# Mutating a nanobody against a bacterial methylesterase

The target is a protein-glutamate methylesterase from Pseudomonadota, possibly a single domain of the full protein. The site considered here is a patch of helices and neighbouring loops.

Target sequence: MKDRIFVIGASLSGIDALCDLVSKLPAGFPAPIFVAQHVAPHSPGMLPYLLSNAGPLPAIHPKTAELFEPGAIYVAPPDRHMLLERGYIRLSHGPRENLARPAIDPLFRSAAIAYGSAAGWFSLDN

Starting binder, a 114-residue nanobody: QVQLVETGGGLVQPGGSLRLSCTASGFSISDYVMTWYRQAPGKQRELVAVIMSSGKSTNYTDSVRGRFTISRDNTKNMVYLQMNSLKPEDTAVYYCNVIDTDSWGQGTQVTVSS

Predicted complex (target, then binder):
């Protein structure tokens, strides 16, 4: 169904499991994947590099107002919340949640509002 | 608290070898992706090598592939970088870190010079 999305929250200790998960996805996976991870605001932002190397799907830090597509992985950039609207991504300098930006809750909350039952959810920690 | 300490740097001639060590305290590295970065004077810090938490998968920047080997010993809470066939362009301060963190130790100086 073209309206499905998948949303993943990960801690720093969950990155290995996240890489393992994306390595098992087929090329041309029929939905977009959105990832938020608690990272330091000045971190190098290496998660898209790791995910692109681990599996067949391209991973990027999106621009605000970016239209998203199936078969790509969108990773919240450092020091921004990633929020989902129907069909596009909004990046926000909104308040830190649990002393973090990005945080998992703003992504999950916006995905729930925009996509409801069409969203699949994963939380990866060790 | 949490600390990563890099050792093993030194002065070496071109073609030589060094083995860097990274000792972690205050947390277990076994759950984390570990990295080596380097920073030459006047340049930005650059990725050198990555090792996944299990140790089964590694990756390297192109300029060191085939010459450097990252490894880990989770029981000793240590990460290593074996550097062979060293070149003057490998001269830098080398840093160990957990991936995507922004807290850096003092690093260890590697100087490759004839």
């Amino acid at each position: 169904m073209k309206d499905r999305i998948f949303v993943i929250g990960a801690s720093l200790s969950g990155i290995d499991a996240l890489c393992d998960l994306v390595s098992k996805l087929p090329a041309g996976f029929p939905a977009p994947i959105f990832v938020a991870q608690h990272v330091a605001p000045h971190s190098p932002g290496m998660l898209p590099y790791l995910l692109s190397n681990a599996g067949p799907l391209p991973a990027i830090h999106p621009k605000t107002a970016e239209l998203f597509e199936p078969g790509a992985i969108y990773v919240a950039p450092p020091d921004r919340h990633m929020l989902l609207e129907r069909g596009y991504i909004r990046l926000s300098h909104g308040p830190r949640e649990n002393l973090a930006r990005p945080a998992i809750d703003p992504l999950f909350r916006s995905a729930a509002i925009a996509y409801g039952s069409a969203a699949g959810w994963f939380s990866l920690d060790n | 608290q949490v600390q990563l300490v890099e050792t093993g740097g030194g002065l070496v001639q071109p073609g030589g070898s060094l083995r860097l060590s990274c000792t972690a305290s205050g947390f277990s590295i076994s759950d984390y992706v570990m990295t080596w970065y380097r920073q030459a004077p006047g340049k930005q810090r650059e990725l050198v090598a990555v090792i996944m938490s299990s140790g089964k998968s590694t990756n390297y920047t192109d300029s060191v592939r085939g010459r450097f080997t990252i490894s880990r010993d989770n029981t000793k809470n240590m990460v290593y970088l074996q550097m062979n066939s060293l070149k003057p362009e490998d001269t830098a301060v080398y840093y160990c870190n957990v991936i995507d963190t922004d807290s850096w130790g003092q690093g260890t100086q590697v100087t490759v010079s004839s």

Numbering runs sequentially along each chain and follows no antibody scheme. The site's helical part includes the target's Ile15, Asp16, Cys19, Met46, Leu47, Tyr49, Leu50 and Asn53, while its loops include Leu12, Ser13, His42 through Gly45, and Asn126.

Every structure and binding outcome here is computed, and none is measured. Each trial mutates the parent, meaning the best design so far, and is compared with it. Mutations always refer to the binder. The first parent is the starting nanobody, which the model cannot place reliably on the target.

## 1. What do Y32S and N59R do together?

Y32S trades an aromatic ring in CDR1 for a small polar group, and N59R adds a positive charge to CDR2. Neither original residue has known contacts. The pair ranks worse and is dropped. The binder's position stays uncertain, so the structure offers no reason.

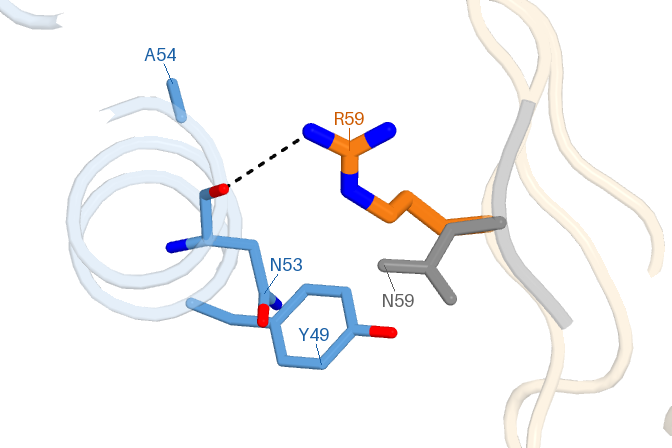
N59R near the target's Tyr49, Asn53 and Ala54, with the old side chain gray, the new one orange and target residues blue. These views use one predicted model apiece and draw its polar contacts as dashes; the text counts only contacts that most of the models share.

## 2. How do S53D and D102E fare?

S53D puts an acid in CDR2, while D102E lengthens one in CDR3. What the old residues touch is unknown. Predicted affinity decreases, and the parent stays. With the binder still unplaced, neither mutation can be singled out.

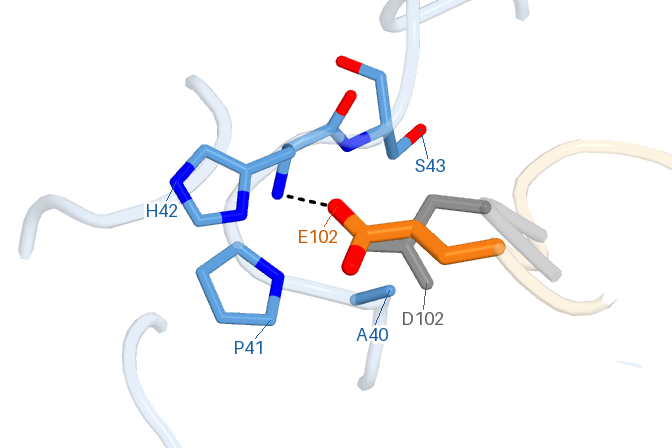
D102E beside the target's Ala40, Pro41, His42 and Ser43.

## 3. What happens with G55R?

The binder's Gly55, a flexible CDR2 residue with no established partner, gains a long, positive side chain. The prediction is essentially unchanged, and the parent is kept. No dependable binding mode emerges.

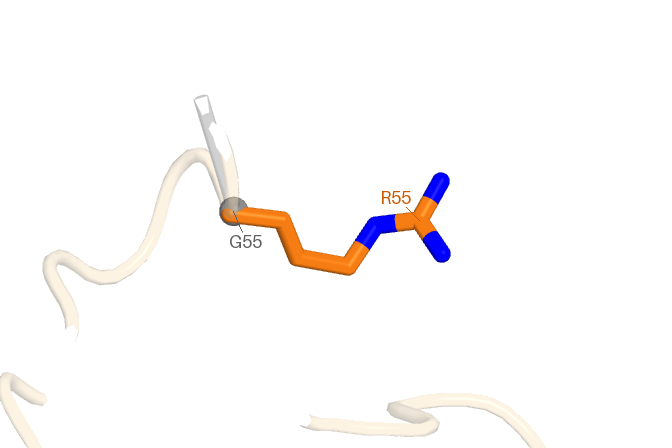
G55R, with no target residue close enough to be drawn.

## 4. What is the effect of M52A?

This cuts a CDR2 methionine, whose contacts are undetermined, down to a methyl group. The calculation disfavors it, so methionine remains. Losing hydrophobic surface may matter, but no trustworthy structure confirms that.

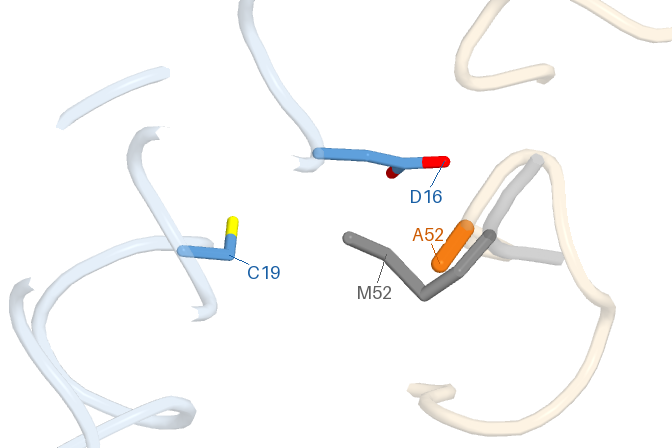
M52A near the target's Asp16 and Cys19.

## 5. How does D102Y compare?

An aromatic ring replaces the binder's Asp102 in CDR3, again with no known partner. The variant comes out behind in the prediction and is discarded. Its placement is too uncertain to say why.

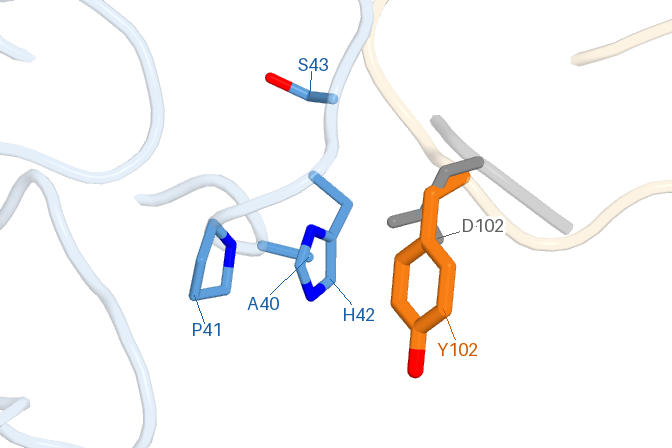
D102Y beside the target's Ala40, Pro41, His42 and Ser43.

## 6. What follows from M52N and S53K?

Adjacent CDR2 residues, both without assigned contacts, become an amide and a positively charged amine. The combination is predicted to destabilize the complex and is set aside. Like M52A, it removes the methionine, though the lysine could equally be responsible in this still unplaced binder.

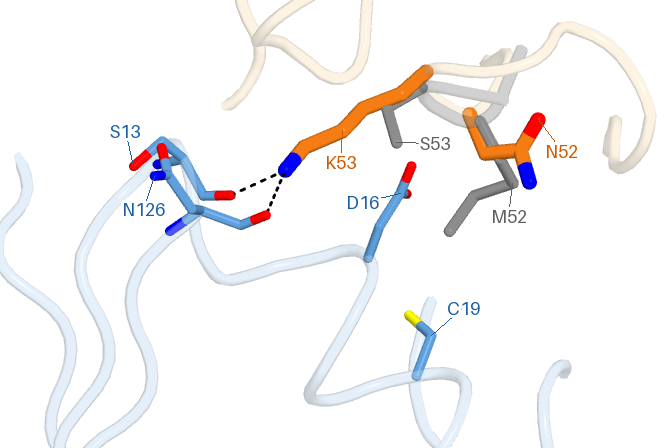
S53K and M52N near the target's Ser13, Asp16, Cys19 and Asn126.

## 7. What about S53R with T101S?

S53R adds bulk and charge to CDR2, and T101S removes a methyl group from CDR3. The old contacts are unknown. This design ranks worse, leaving the parent in place and the orientation unresolved. Each large or charged replacement for the binder's Ser53 has lost so far, but always alongside another mutation.

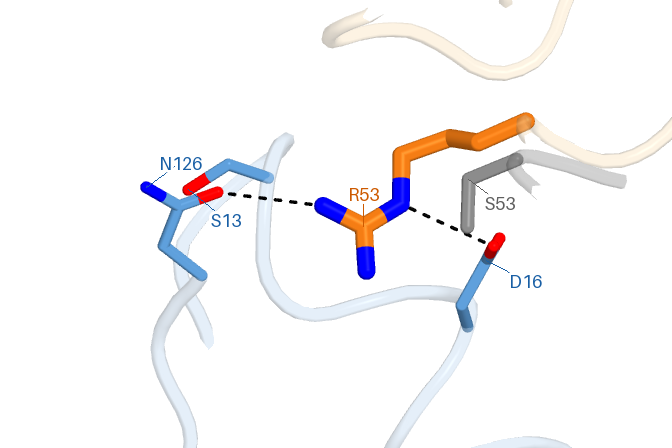
S53R near the target's Ser13, Asp16 and Asn126.

## 8. Where do D100N and D102N lead?

Two CDR3 aspartates with no identified partners become asparagines, keeping their shape but losing their charge. Predicted affinity falls, so both acids stay. No reliable contacts are available to explain it.

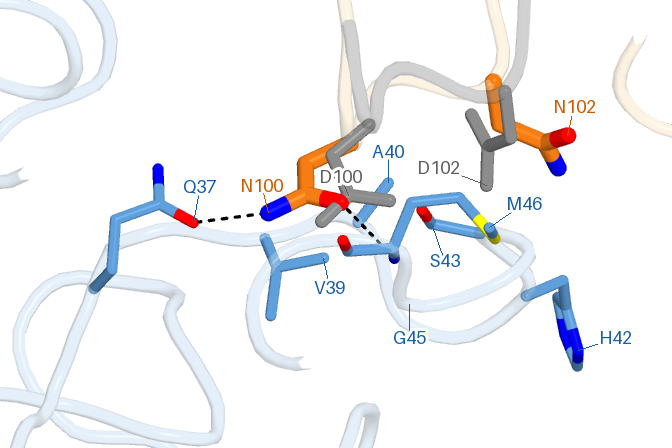
D100N and D102N among the target's Gln37, Val39, Ala40, His42, Ser43, Gly45 and Met46.

## 9. What does D100T do?

Here the binder's Asp100 alone, its partners still unknown, gives way to a neutral, branched residue. The mutation is disfavored by the calculation and dropped. With the previous trial, this suggests that an acid is useful here, although the binder's placement remains doubtful.

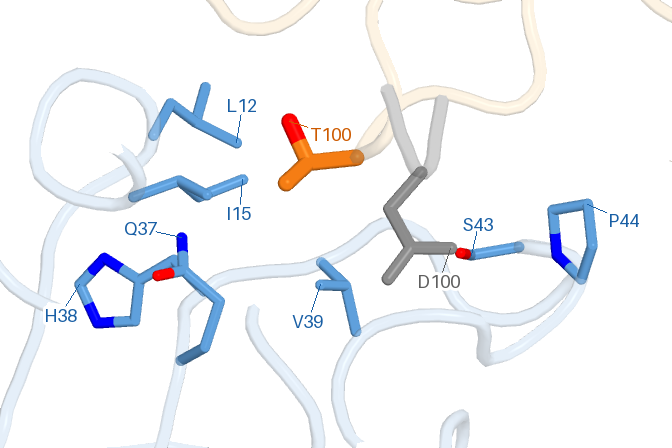
D100T near the target's Leu12, Ile15, Gln37, Val39, Ser43 and Pro44.

## 10. How do Y32R and V33R fare?

Arginines replace an aromatic and a small hydrophobic residue in CDR1, neither with established contacts. The pair comes out behind in the prediction and is not kept. Adjacent positive charges can be hard to bury, but without a reliable structure that is a guess.

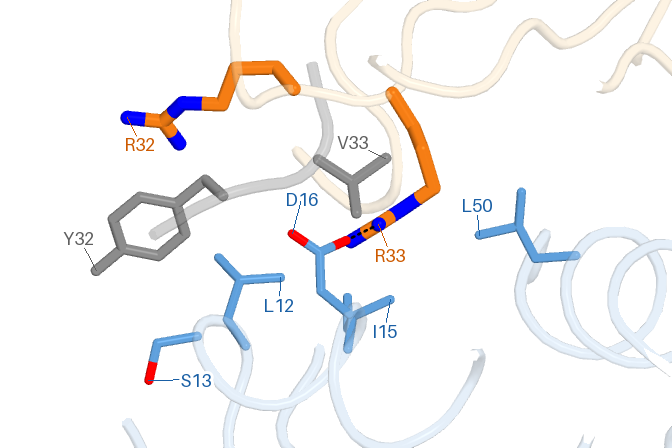
V33R and Y32R near the target's Leu12, Ser13, Ile15, Asp16 and Leu50.

## 11. What happens with I99F?

The binder's Ile99 in CDR3, also without known contacts, becomes a larger, aromatic residue. Predicted affinity increases greatly, and this design becomes the parent.

The model now places the binder with confidence. Its Phe99 nestles against the target's Ile15, Met46, Leu47 and Leu50, a hydrophobic cluster on the helices. The broad ring probably spans this cluster better than isoleucine can, anchoring the nanobody in one orientation.

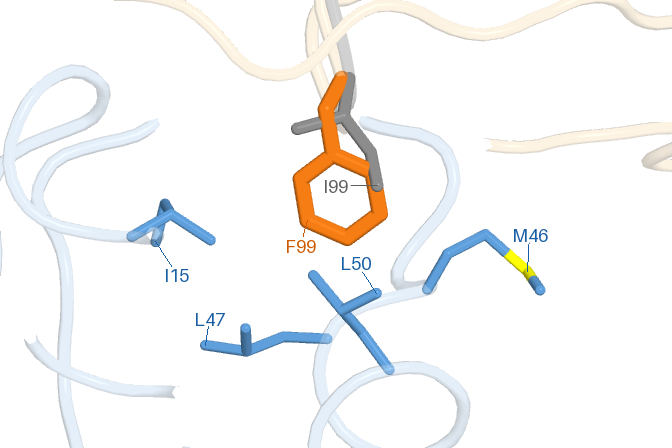
I99F against the target's Ile15, Met46, Leu47 and Leu50.

## 12. What do D31I and F99V do together?

The binder's Asp31 in CDR1 rests against the target's Asn126 and hydrogen-bonds to it, while Phe99 covers the hydrophobic cluster. Both become branched aliphatic residues. The design ranks worse, and the parent stands.

Ile31 touches the target's Ser13 and Asn126 without the hydrogen bond, and Val99 reaches only Met46. The binder's Asp100 gains contacts with the target's Val39, Ala40 and Ser43, but Thr101 leaves the target's Leu12 and Trp104 leaves its Pro44. Poorer coverage of the cluster is a plausible cause, though the two mutations are not separated.

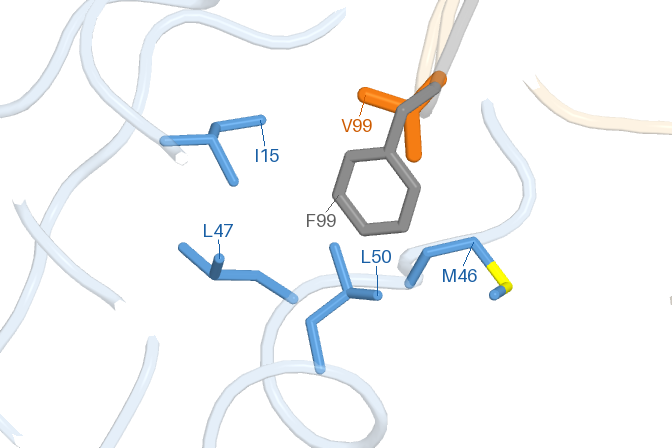
F99V beside the target's Ile15, Met46, Leu47 and Leu50.

## 13. How do V50Y and D100E compare?

In CDR2, the binder's Val50 only grazes the target's Leu50. In CDR3, Asp100 lies against the target's Gly45 and hydrogen-bonds to the backbone of Gly45 and Met46. Both side chains grow. The pair is predicted to stabilize the complex and is carried forward.

Tyr50 lies against the target's Tyr49 and Leu50 and hydrogen-bonds to its Asn53. Glu100 keeps the backbone bonds and extends its packing to Pro44 and Met46, although the binder's Thr101 loses the target's Leu12. Tyrosine suits a helix face with both greasy and polar groups, and a carboxylate suits exposed backbone amides. Either or both could account for the gain.

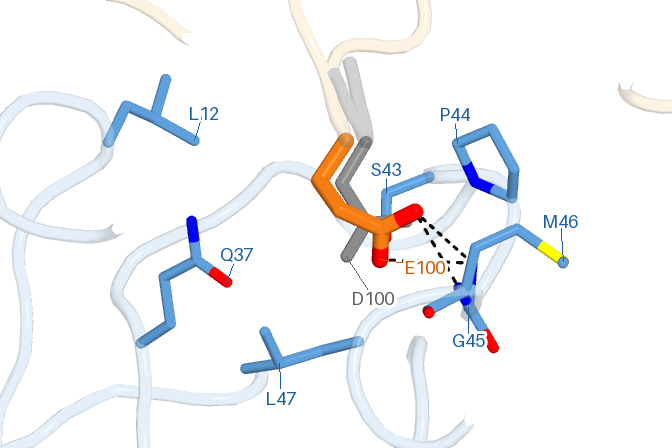
D100E near the target's Ser43, Pro44, Gly45, Met46 and Leu47.

## 14. What follows from D31K and S53A?

The binder's Asp31 hydrogen-bonds to the target's Asn126, and Ser53 bonds to the target's Asp16 through both backbone and side chain. One mutation reverses a charge and the other removes a hydroxyl. Together they come out ahead in the prediction, giving a new parent.

Lys31 rests on the target's Ser13 and gives up the Asn126 bond. Ala53 keeps its backbone bond to Asp16, and the binder's Ser54 now bonds to that acid through backbone and side chain. The binder's Met52 also reaches the target's Leu50. CDR2 may be settling more snugly, but the credit cannot be divided between the mutations.

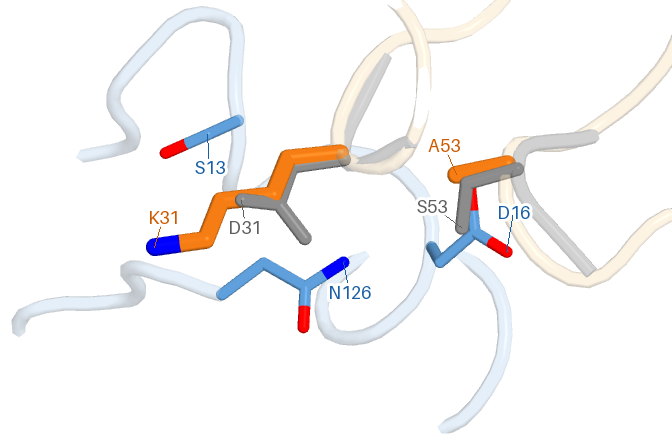
D31K and S53A near the target's Ser13, Asp16 and Asn126.

## 15. What is the effect of F99P?

Proline, compact and rigid, replaces the binder's ring on the target's Ile15, Met46, Leu47 and Leu50. Predicted affinity decreases sharply, so phenylalanine stays.

Pro99 retains only Met46 from that cluster and makes a backbone hydrogen bond to the target's Ser43. The binder's Thr35 and Tyr37 pick up Met46, and Glu100 shifts from the target's Pro44 to Ile15. The binder's Tyr32 and Met52 lose the target's Leu12 and Leu50, respectively. Removing the anchor seems to unsettle the wider interface, and proline may also distort CDR3.

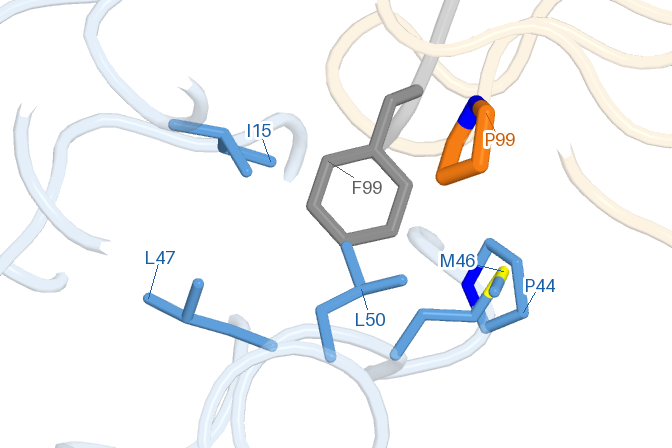
F99P beside the target's Ile15, Pro44, Met46, Leu47 and Leu50.

## 16. What does M52L do?

The binder's Met52 lies across the target's Ile15, Asp16, Cys19 and Leu50, and leucine is a shorter, branched substitute. The variant ranks about level with the parent, which is retained.

Leu52 touches only Asp16 and Cys19. The binder's Phe99 loses the target's Ile15, while Asp102 gains its Ala40. The contacts do not clearly explain the tie, but a similarly sized hydrophobic residue appears to be tolerated.

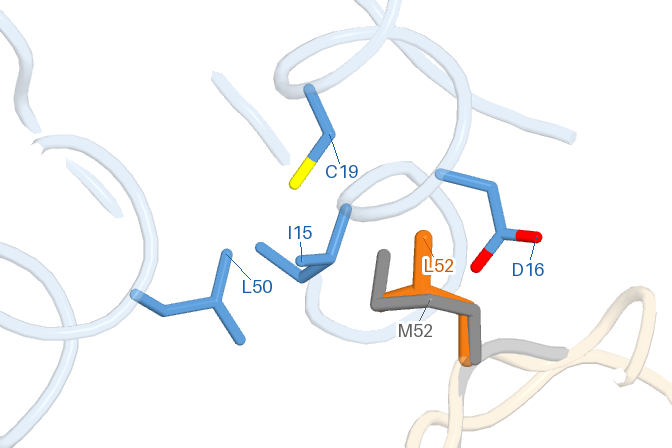
M52L near the target's Ile15, Asp16, Cys19 and Leu50.

## 17. What about S54N with F99I?

The binder's Ser54 holds the target's Asp16 through backbone and side chain, and Phe99 sits on the hydrophobic cluster. One becomes an amide and the other returns to isoleucine. The calculation disfavors the pair, and the parent stays.

Asn54 keeps only the backbone bond. Ile99 touches the target's Met46 and Leu50 but misses Ile15 and Leu47. The binder's Val33 takes over from Met52 on the target's Leu50, and Glu100 moves from the target's Pro44 to Val39 and Ser43. Either the lost bond or the thinner packing could be responsible.

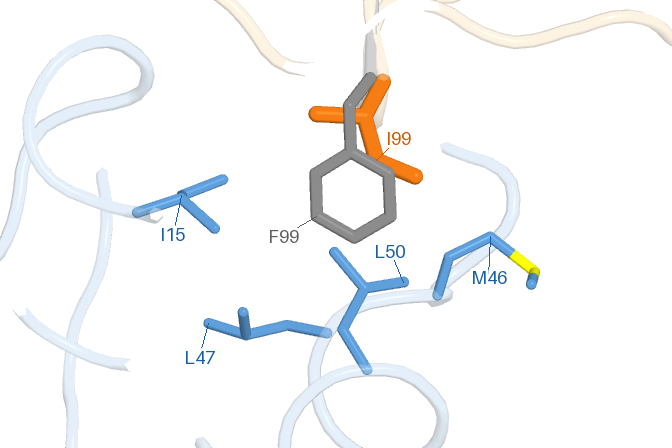
F99I beside the target's Ile15, Met46, Leu47 and Leu50.

## 18. How does S54N fare alone?

The binder's Ser54, bonded to the target's Asp16 by backbone and side chain, is now the only residue changed. Predicted affinity holds roughly steady, and the parent is kept.

Asn54 again retains just the backbone bond, so the serine's side-chain bond seems dispensable. That points to F99I as the likely cause of the previous loss.

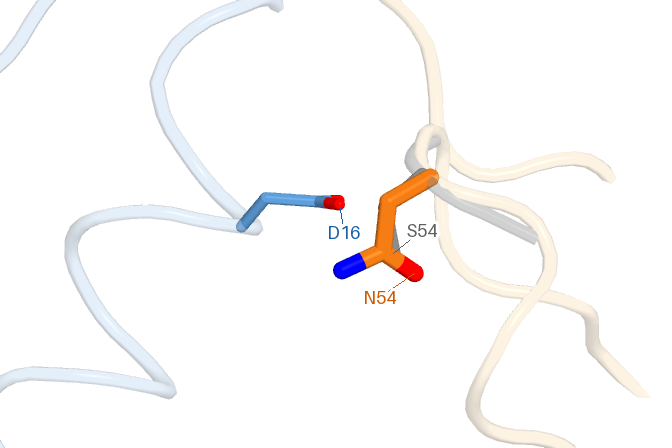
S54N beside the target's Asp16.

## The best design and what the target wants

The best design comes from trial 14 and carries D31K, V50Y, S53A, I99F and D100E. It ranks far better than the start, with a confidently predicted interface.

Final sequence: QVQLVETGGGLVQPGGSLRLSCTASGFSISKYVMTWYRQAPGKQRELVAYIMASGKSTNYTDSVRGRFTISRDNTKNMVYLQMNSLKPEDTAVYYCNVFETDSWGQGTQVTVSS

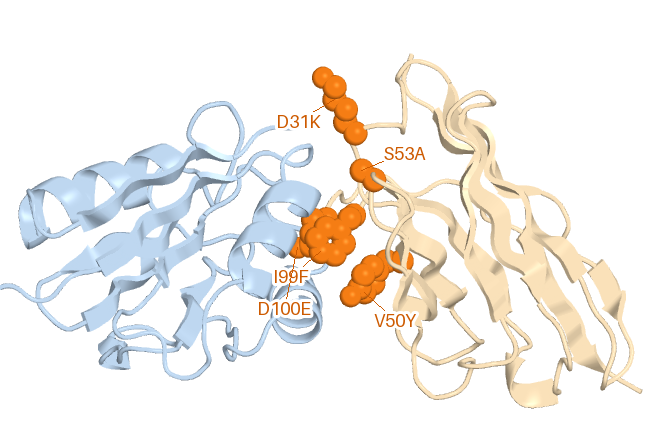
The final complex, with the target pale blue, the binder pale orange and side chains that differ from the start as orange spheres.

Above all, the predictions favor a broad aromatic side chain at binder position 99, covering the target's Ile15, Met46, Leu47 and Leu50. Methionine or leucine at binder position 52 serves alongside it, near the target's Cys19.

Around that core, the favored design has an acid at position 100 facing the target's Gly45 and Met46 backbone, and a tyrosine at 50 reaching the target's Tyr49, Leu50 and Asn53. The backbone of binder residues 53 and 54 engages the target's Asp16, with alanine at 53 and serine or asparagine at 54. The binder's Lys31 and Tyr32 meet the target's Ser13 loop. The mutations at 31, 50, 53 and 100 were adopted in pairs, so their individual worth is uncertain.

The clearest thing to avoid is shrinking the side chain at position 99, especially to proline. More tentatively, since the evidence comes from unplaced and often doubly mutated designs, the predictions also discourage small or polar residues at 52, charged ones at 53, and removing the acid at 100.